# Substitutions in a minibinder against a Paramecium ankyrin repeat protein

Target, an ankyrin repeat protein from Paramecium or one domain of it: MTYEQSKALLEQSKCDEEFFRTIIGLSIQLKQFVNEDDIQSLTNFFNQNSGMIPFLRIFIDESSEQAVLYRYEEIIKYFINNSYQVTDKRILITLLQTTSFLKHDPPIEVLELLLKEGNVKPDEGTDDKFRTPLHLACKYGIKDFIKQFFKILIENGADINAIDKKKFTPLMYLQKQMQKEEGLDLIEKYMYQKGAETYVTSIF

Starting minibinder, 64 residues: MRRLSVPEQLREVLEEADEDEDVDEEELLRRYEAIKASAAETVPIEQELLEAGNWEEAFELLLS

The site ran along several target helices. Binder helices 1 and 2 met target Leu69, Tyr70 and Phe101, a patch bordered by charged residues such as Glu65, Asp88 and Lys103. The end of binder helix 2 and helix 3 lay against a second patch around target Phe20 and Ile24.

All structures and outcomes here are a model's predictions, plausible but untested by experiment. Each variant was made from and compared with the incumbent, the best design so far.

## Leu14 to Arg

Binder Leu14, in helix 1, rested against target Gln97 and Phe101. Its substitution with Arg was computed to be unfavorable, and the variant could not be placed reliably on the target. A charged side chain probably suited this partly hydrophobic surface poorly.

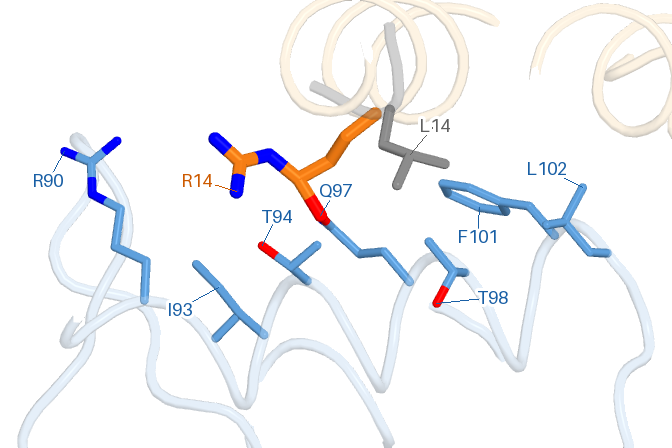
Binder Leu14 to Arg near target Gln97 and Phe101, with the old side chain gray, the new one orange and target residues blue. Only one of the repeated predictions is pictured each time, with dashes for its possible hydrogen bonds; only those that persist from model to model count as bonds in the text.

## Arg3 to Pro, Val6 to Thr and Leu29 to Met

Binder Arg3 had no stable target contact, Val6 touched target Gln66, and Leu29 grazed target Leu102. Together the substitutions were computed to be unfavorable. No dependable binding geometry emerged, so contacts could not explain the result or single out a cause.

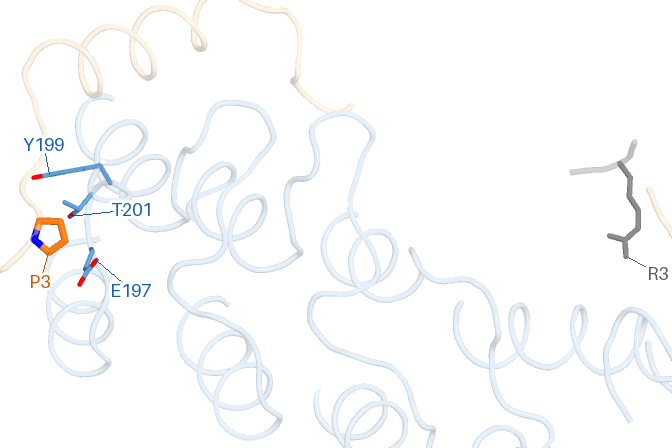
Binder Arg3 to Pro, with the old binder overlaid on the new pose, near target Glu197, Tyr199 and Thr201.

## Glu25 to His

In helix 2, binder Glu25 formed a salt bridge with target Lys103. His at this position was computed to be strongly favorable, and the variant became the incumbent.

His25 lay against target Phe101 and hydrogen-bonded to its backbone. In helix 1, binder Leu10 gained contact with target Tyr70, and binder Arg11 with target Leu69 and Thr94. A ring able both to pack and to hydrogen-bond probably seated the binder better than the salt bridge had.

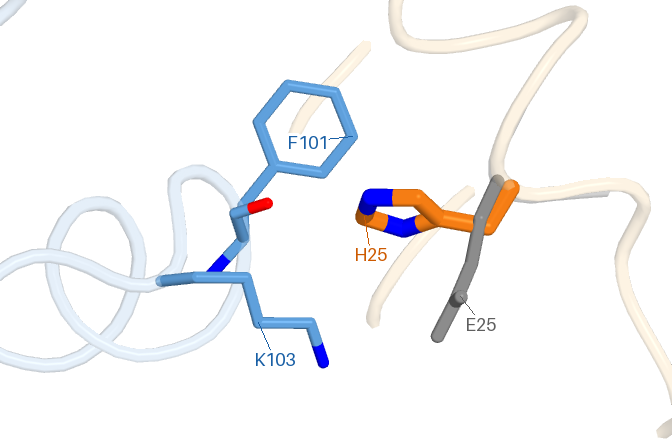
Binder Glu25 to His beside target Phe101 and Lys103.

## Glu15 to Leu, Asp18 to Leu and Asp20 to Tyr

Binder Glu15 paired with target Arg90. Asp18 formed salt bridges with target Arg131 and Lys139 and a hydrogen bond with Tyr140, while binder Asp20 only brushed the target. Replacing all three acids was computed to be neutral, and the incumbent stayed.

Leu18 nestled against target Gln97, Ser100 and Tyr140, whereas Leu15 and Tyr20 made little contact. Binder Glu19 took over the bonds to target Arg131 and Tyr140, which may have offset the losses.

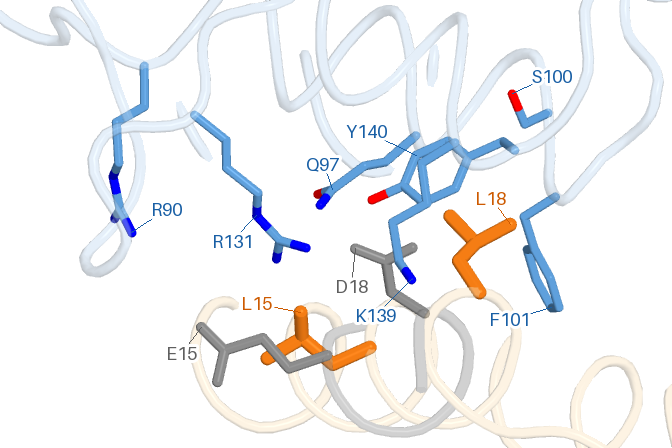
Binder Asp18 to Leu and Glu15 to Leu among target Arg90, Gln97, Arg131 and Tyr140.

## Val6 to Met, Leu14 to Lys and Leu63 to Gly

Binder Val6 skimmed target Gln66 and Tyr70, Leu14 sat on target Thr98 and Phe101, and Leu63 met target Lys7, Leu10 and Glu11. This combination was computed to be strongly unfavorable and gave no reliable pose.

A positive charge at binder position 14 was again a plausible cause. However, Gly63 also removed a packing side chain and could have loosened the end of helix 3.

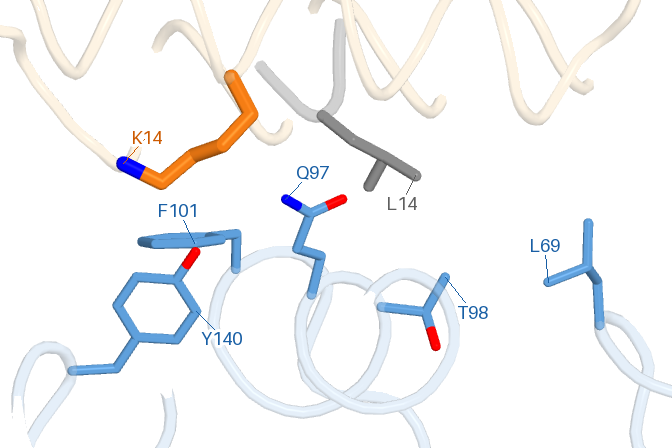
Binder Leu14 to Lys near target Gln97, Thr98 and Phe101.

## Glu46 to Met

Binder Glu46, in helix 2, leaned on target Ile24. The substitution to Met was computed to be strongly unfavorable.

Met46 still touched target Ile24, but the binder shifted, and its helix 1 lost contacts with target Glu65 and Leu69. The cost seemed to arise far from the substitution: a more hydrophobic side chain can suit its neighbor yet disturb the overall fit.

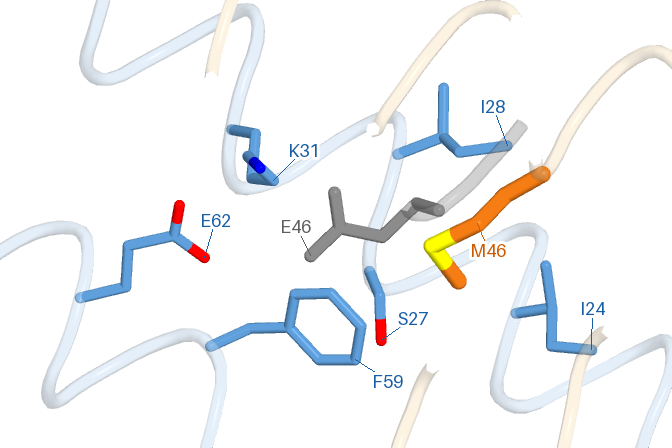
Binder Glu46 to Met near target Ile24, Ile28 and Lys31.

## Tyr32 to Leu

Binder Tyr32 hydrogen-bonded to the backbone of target Leu69 and lay against Phe101 and Leu102. Leu here was computed to be neutral and was not kept.

In a shifted pose, Leu32 made a backbone hydrogen bond with target Tyr70. Target Phe101 lost binder Val13 but gained binder Asp18 and Val23, suggesting an exchange of roughly equivalent contacts.

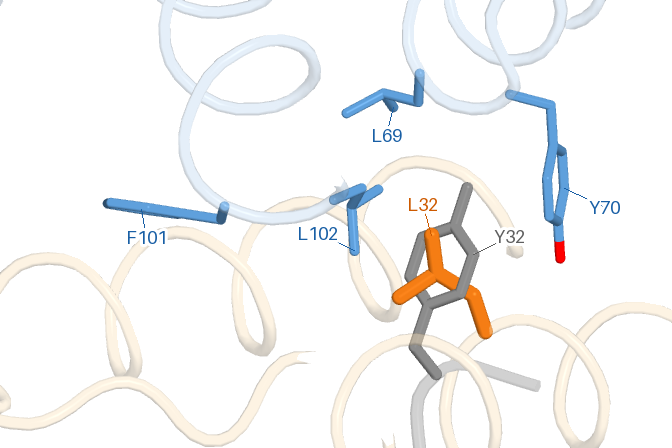
Binder Tyr32 to Leu beside target Leu69, Tyr70, Phe101 and Leu102.

## Pro7 to Arg, Trp55 to Leu and Phe59 to Glu

Binder Pro7 touched target Glu65 and Leu69. In helix 3, binder Trp55 and Phe59 both met target Cys15 and Phe20, with Trp55 also reaching target Asp16 and Glu17. The variant was computed to be favorable, and all three substitutions joined His25 in the new incumbent.

Arg7 kept the proline's contacts and added salt bridges to target Glu62 and Glu65. Leu55 settled on target Phe20 and Arg21. Glu59 paired with target Lys14 and touched Phe20 and Ile24, although it lay near the like charge of target Glu11. Better charge pairing may explain the gain, but no substitution was tested alone.

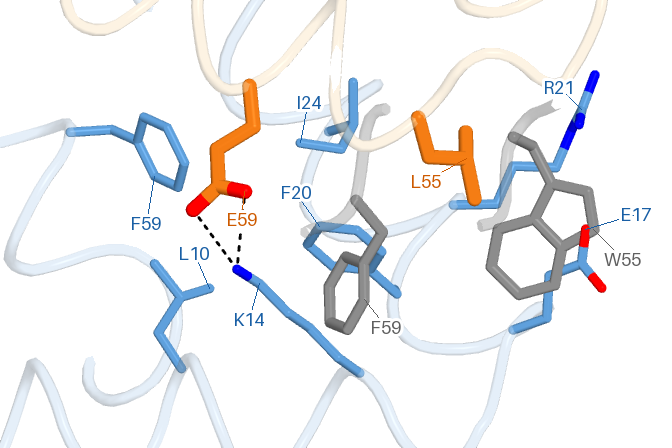
Binder Phe59 to Glu and Trp55 to Leu, with the old binder overlaid on the new pose, near target Lys14, Phe20 and Arg21.

## Leu4 to Lys

Binder Leu4, in the opening loop, had no lasting contact with the target. Changing it to Lys was computed to make no real difference, and the incumbent stood. Lys4 found no partner either, as expected outside the interface.

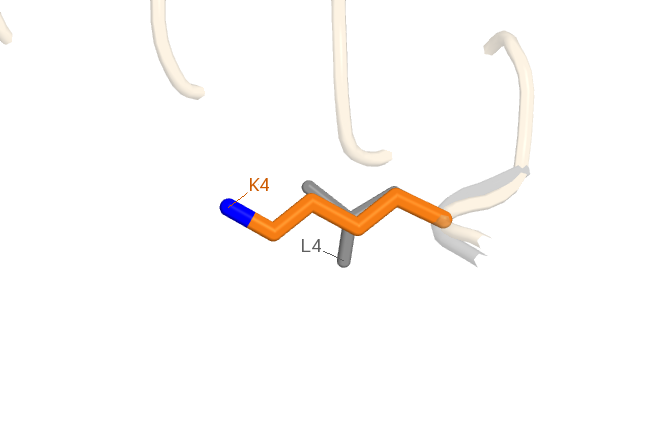
Binder Leu4 to Lys, with no target residue close enough to draw.

## Val6 to Thr

Binder Val6 lightly touched target Gln66 and Tyr70. Thr, now tried alone, was computed to be neutral and was not adopted. It made the same glancing contacts, so a polar side chain of similar size appeared tolerable at this edge.

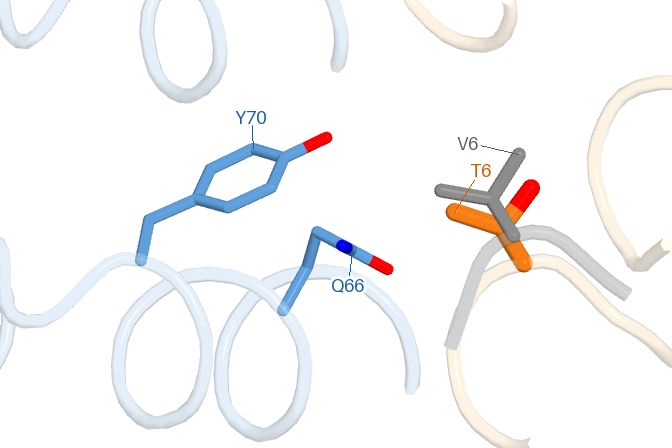
Binder Val6 to Thr beside target Gln66 and Tyr70.

## Asp18 to Thr, Ala39 to Leu and Glu51 to Ile

Binder Asp18 now hydrogen-bonded with target Gln97, Lys139 and Tyr140. Ala39 grazed target Lys31, Asn35 and Tyr70, and Glu51 grazed target Arg21. The set was computed to be neutral, leaving the incumbent in place.

Thr18 touched target Gln97 and Tyr140 without those hydrogen bonds, Leu39 reached target Lys31 and Gln66, and Ile51 stayed peripheral. Added packing may have balanced the lost polar contacts.

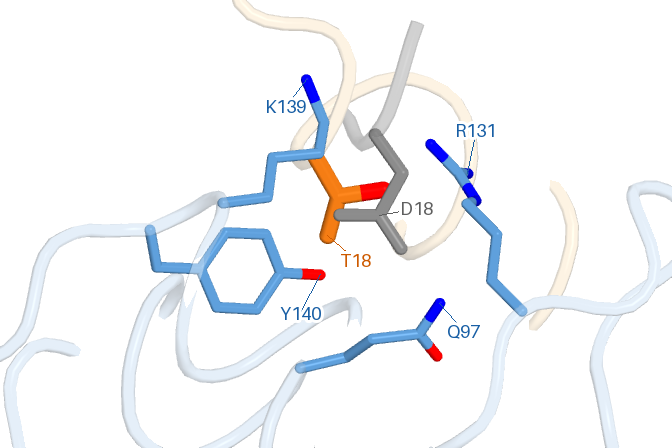
Binder Asp18 to Thr near target Gln97, Arg131, Lys139 and Tyr140.

## Arg7 to Asn, Leu50 to Glu and Leu62 to Asp

Binder Arg7 paired with target Glu62 and Glu65. Leu50 covered target Arg21, Ile24 and Ile28, and Leu62 lay among target Ile24, Ser27, Ile28, Lys31 and Phe59. These substitutions were computed to be unfavorable.

The pose moved, and Asn7 made hydrogen bonds in place of the salt bridges. Neither Glu50 nor Asp62 held a steady contact, probably because carboxylates are costly to bury against hydrophobic side chains. The share of each substitution remained unknown.

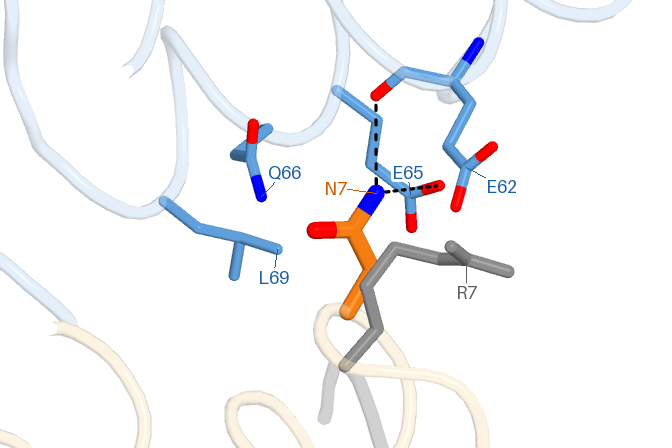
Binder Arg7 to Asn near target Glu62, Glu65, Gln66 and Leu69.

## His25 to Val, Leu55 to Trp and Glu59 to Trp

Binder His25 engaged target Phe101, Leu55 touched target Phe20 and Arg21, and Glu59 paired with target Lys14. Replacing them together was computed to be strongly unfavorable.

Val25 touched target Lys103 instead, and binder Val13 and Leu14 also lost Phe101. Both tryptophans reached target Tyr3 and Ile24, but the salt bridge to target Lys14 was gone. The new aromatic packing apparently could not make up for these losses.

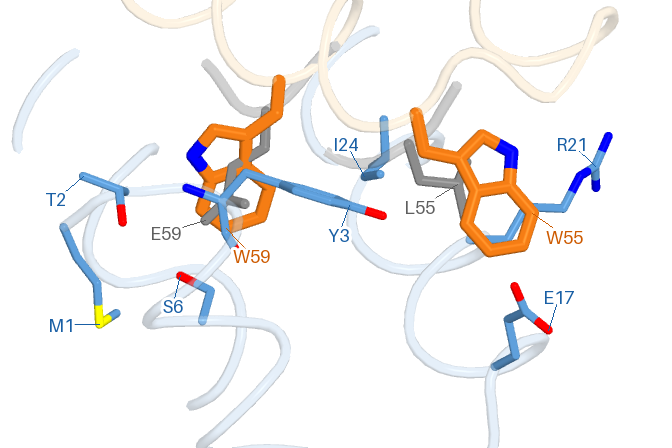
Binder Glu59 to Trp and Leu55 to Trp near target Tyr3, Glu17, Arg21 and Ile24.

## Gly53 to Tyr, Glu56 to Phe and Glu59 to Trp

Binder Gly53 and Glu56 just reached target Arg21 and Phe20, respectively, while Glu59 held its salt bridge to target Lys14. The aromatic trio was computed to be strongly unfavorable.

Tyr53 had no stable partner, Phe56 met target Lys7, and Trp59 lay on target Leu10, Ile24 and Phe59. Both Trp59 variants lost the salt bridge and fared badly, which cast suspicion on that substitution without isolating it. Removing glycine could also have strained the loop before helix 3.

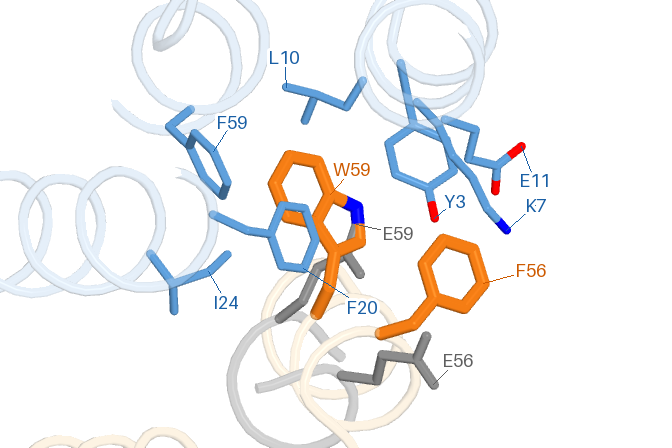
Binder Glu59 to Trp and Glu56 to Phe near target Lys7, Leu10, Ile24 and Phe59.

## Val13 to Phe, Asp18 to Leu and Leu50 to Ser

Binder Val13 touched target Phe101, Asp18 bonded with target Gln97, Lys139 and Tyr140, and Leu50 covered target Arg21, Ile24 and Ile28. The result was computed to be strongly unfavorable.

Phe13 and Leu18 both met target Phe101, but binder Leu14 lost target Gln97 and Thr98, and Ser50 only brushed target Arg21. Since Leu18 had appeared in a neutral variant, lost packing at position 50 or crowding by Phe13 seemed the likelier cause.

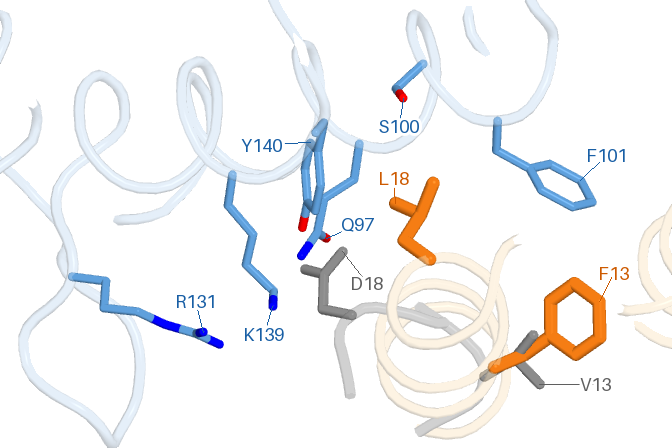
Binder Asp18 to Leu and Val13 to Phe near target Gln97, Ser100, Phe101 and Tyr140.

## The final design: Pro7 to Arg, Glu25 to His, Trp55 to Leu and Phe59 to Glu

The best design carried these four substitutions. It was computed to be strongly favorable relative to the start, and its interface was predicted with confidence.

Final sequence: MRRLSVREQLREVLEEADEDEDVDHEELLRRYEAIKASAAETVPIEQELLEAGNLEEAEELLLS

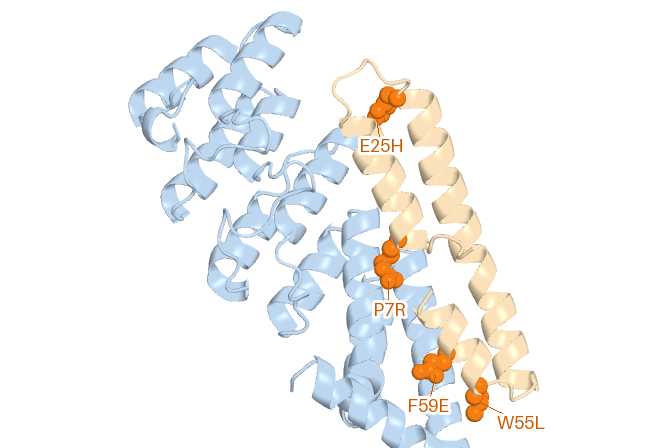
The final complex, with the target pale blue, the binder pale orange and side chains that differ from the start as orange spheres.

## What the target wanted from a binder

The predictions favored surrounding target Phe101 with binder Val13, Leu14, Ala17, Leu28, Leu29 and Tyr32, plus a side chain at position 25 that could both pack and hydrogen-bond to the target backbone. His25 was the only gain traced to a single substitution. At the patch formed by target Phe20, Ile24 and Ile28, they favored leucines at binder positions 50, 55 and 62.

Complementary charges bordered these patches: binder Arg7 with target Glu62 and Glu65, binder Arg11 with target Glu65 and Asp88, binder Glu46 with target Lys31, and binder Glu59 with target Lys14. Much of this picture rested on modelled contacts or grouped substitutions. Binder positions 4, 6, 18 and 32 accepted some changes without benefit.

The predictions argued most directly against Arg at binder position 14 and Met at 46. With less certainty, they also disfavored Lys at 14, polar or acidic replacements for Leu50 and Leu62, and added aromatic bulk in helix 3, particularly Trp at 59.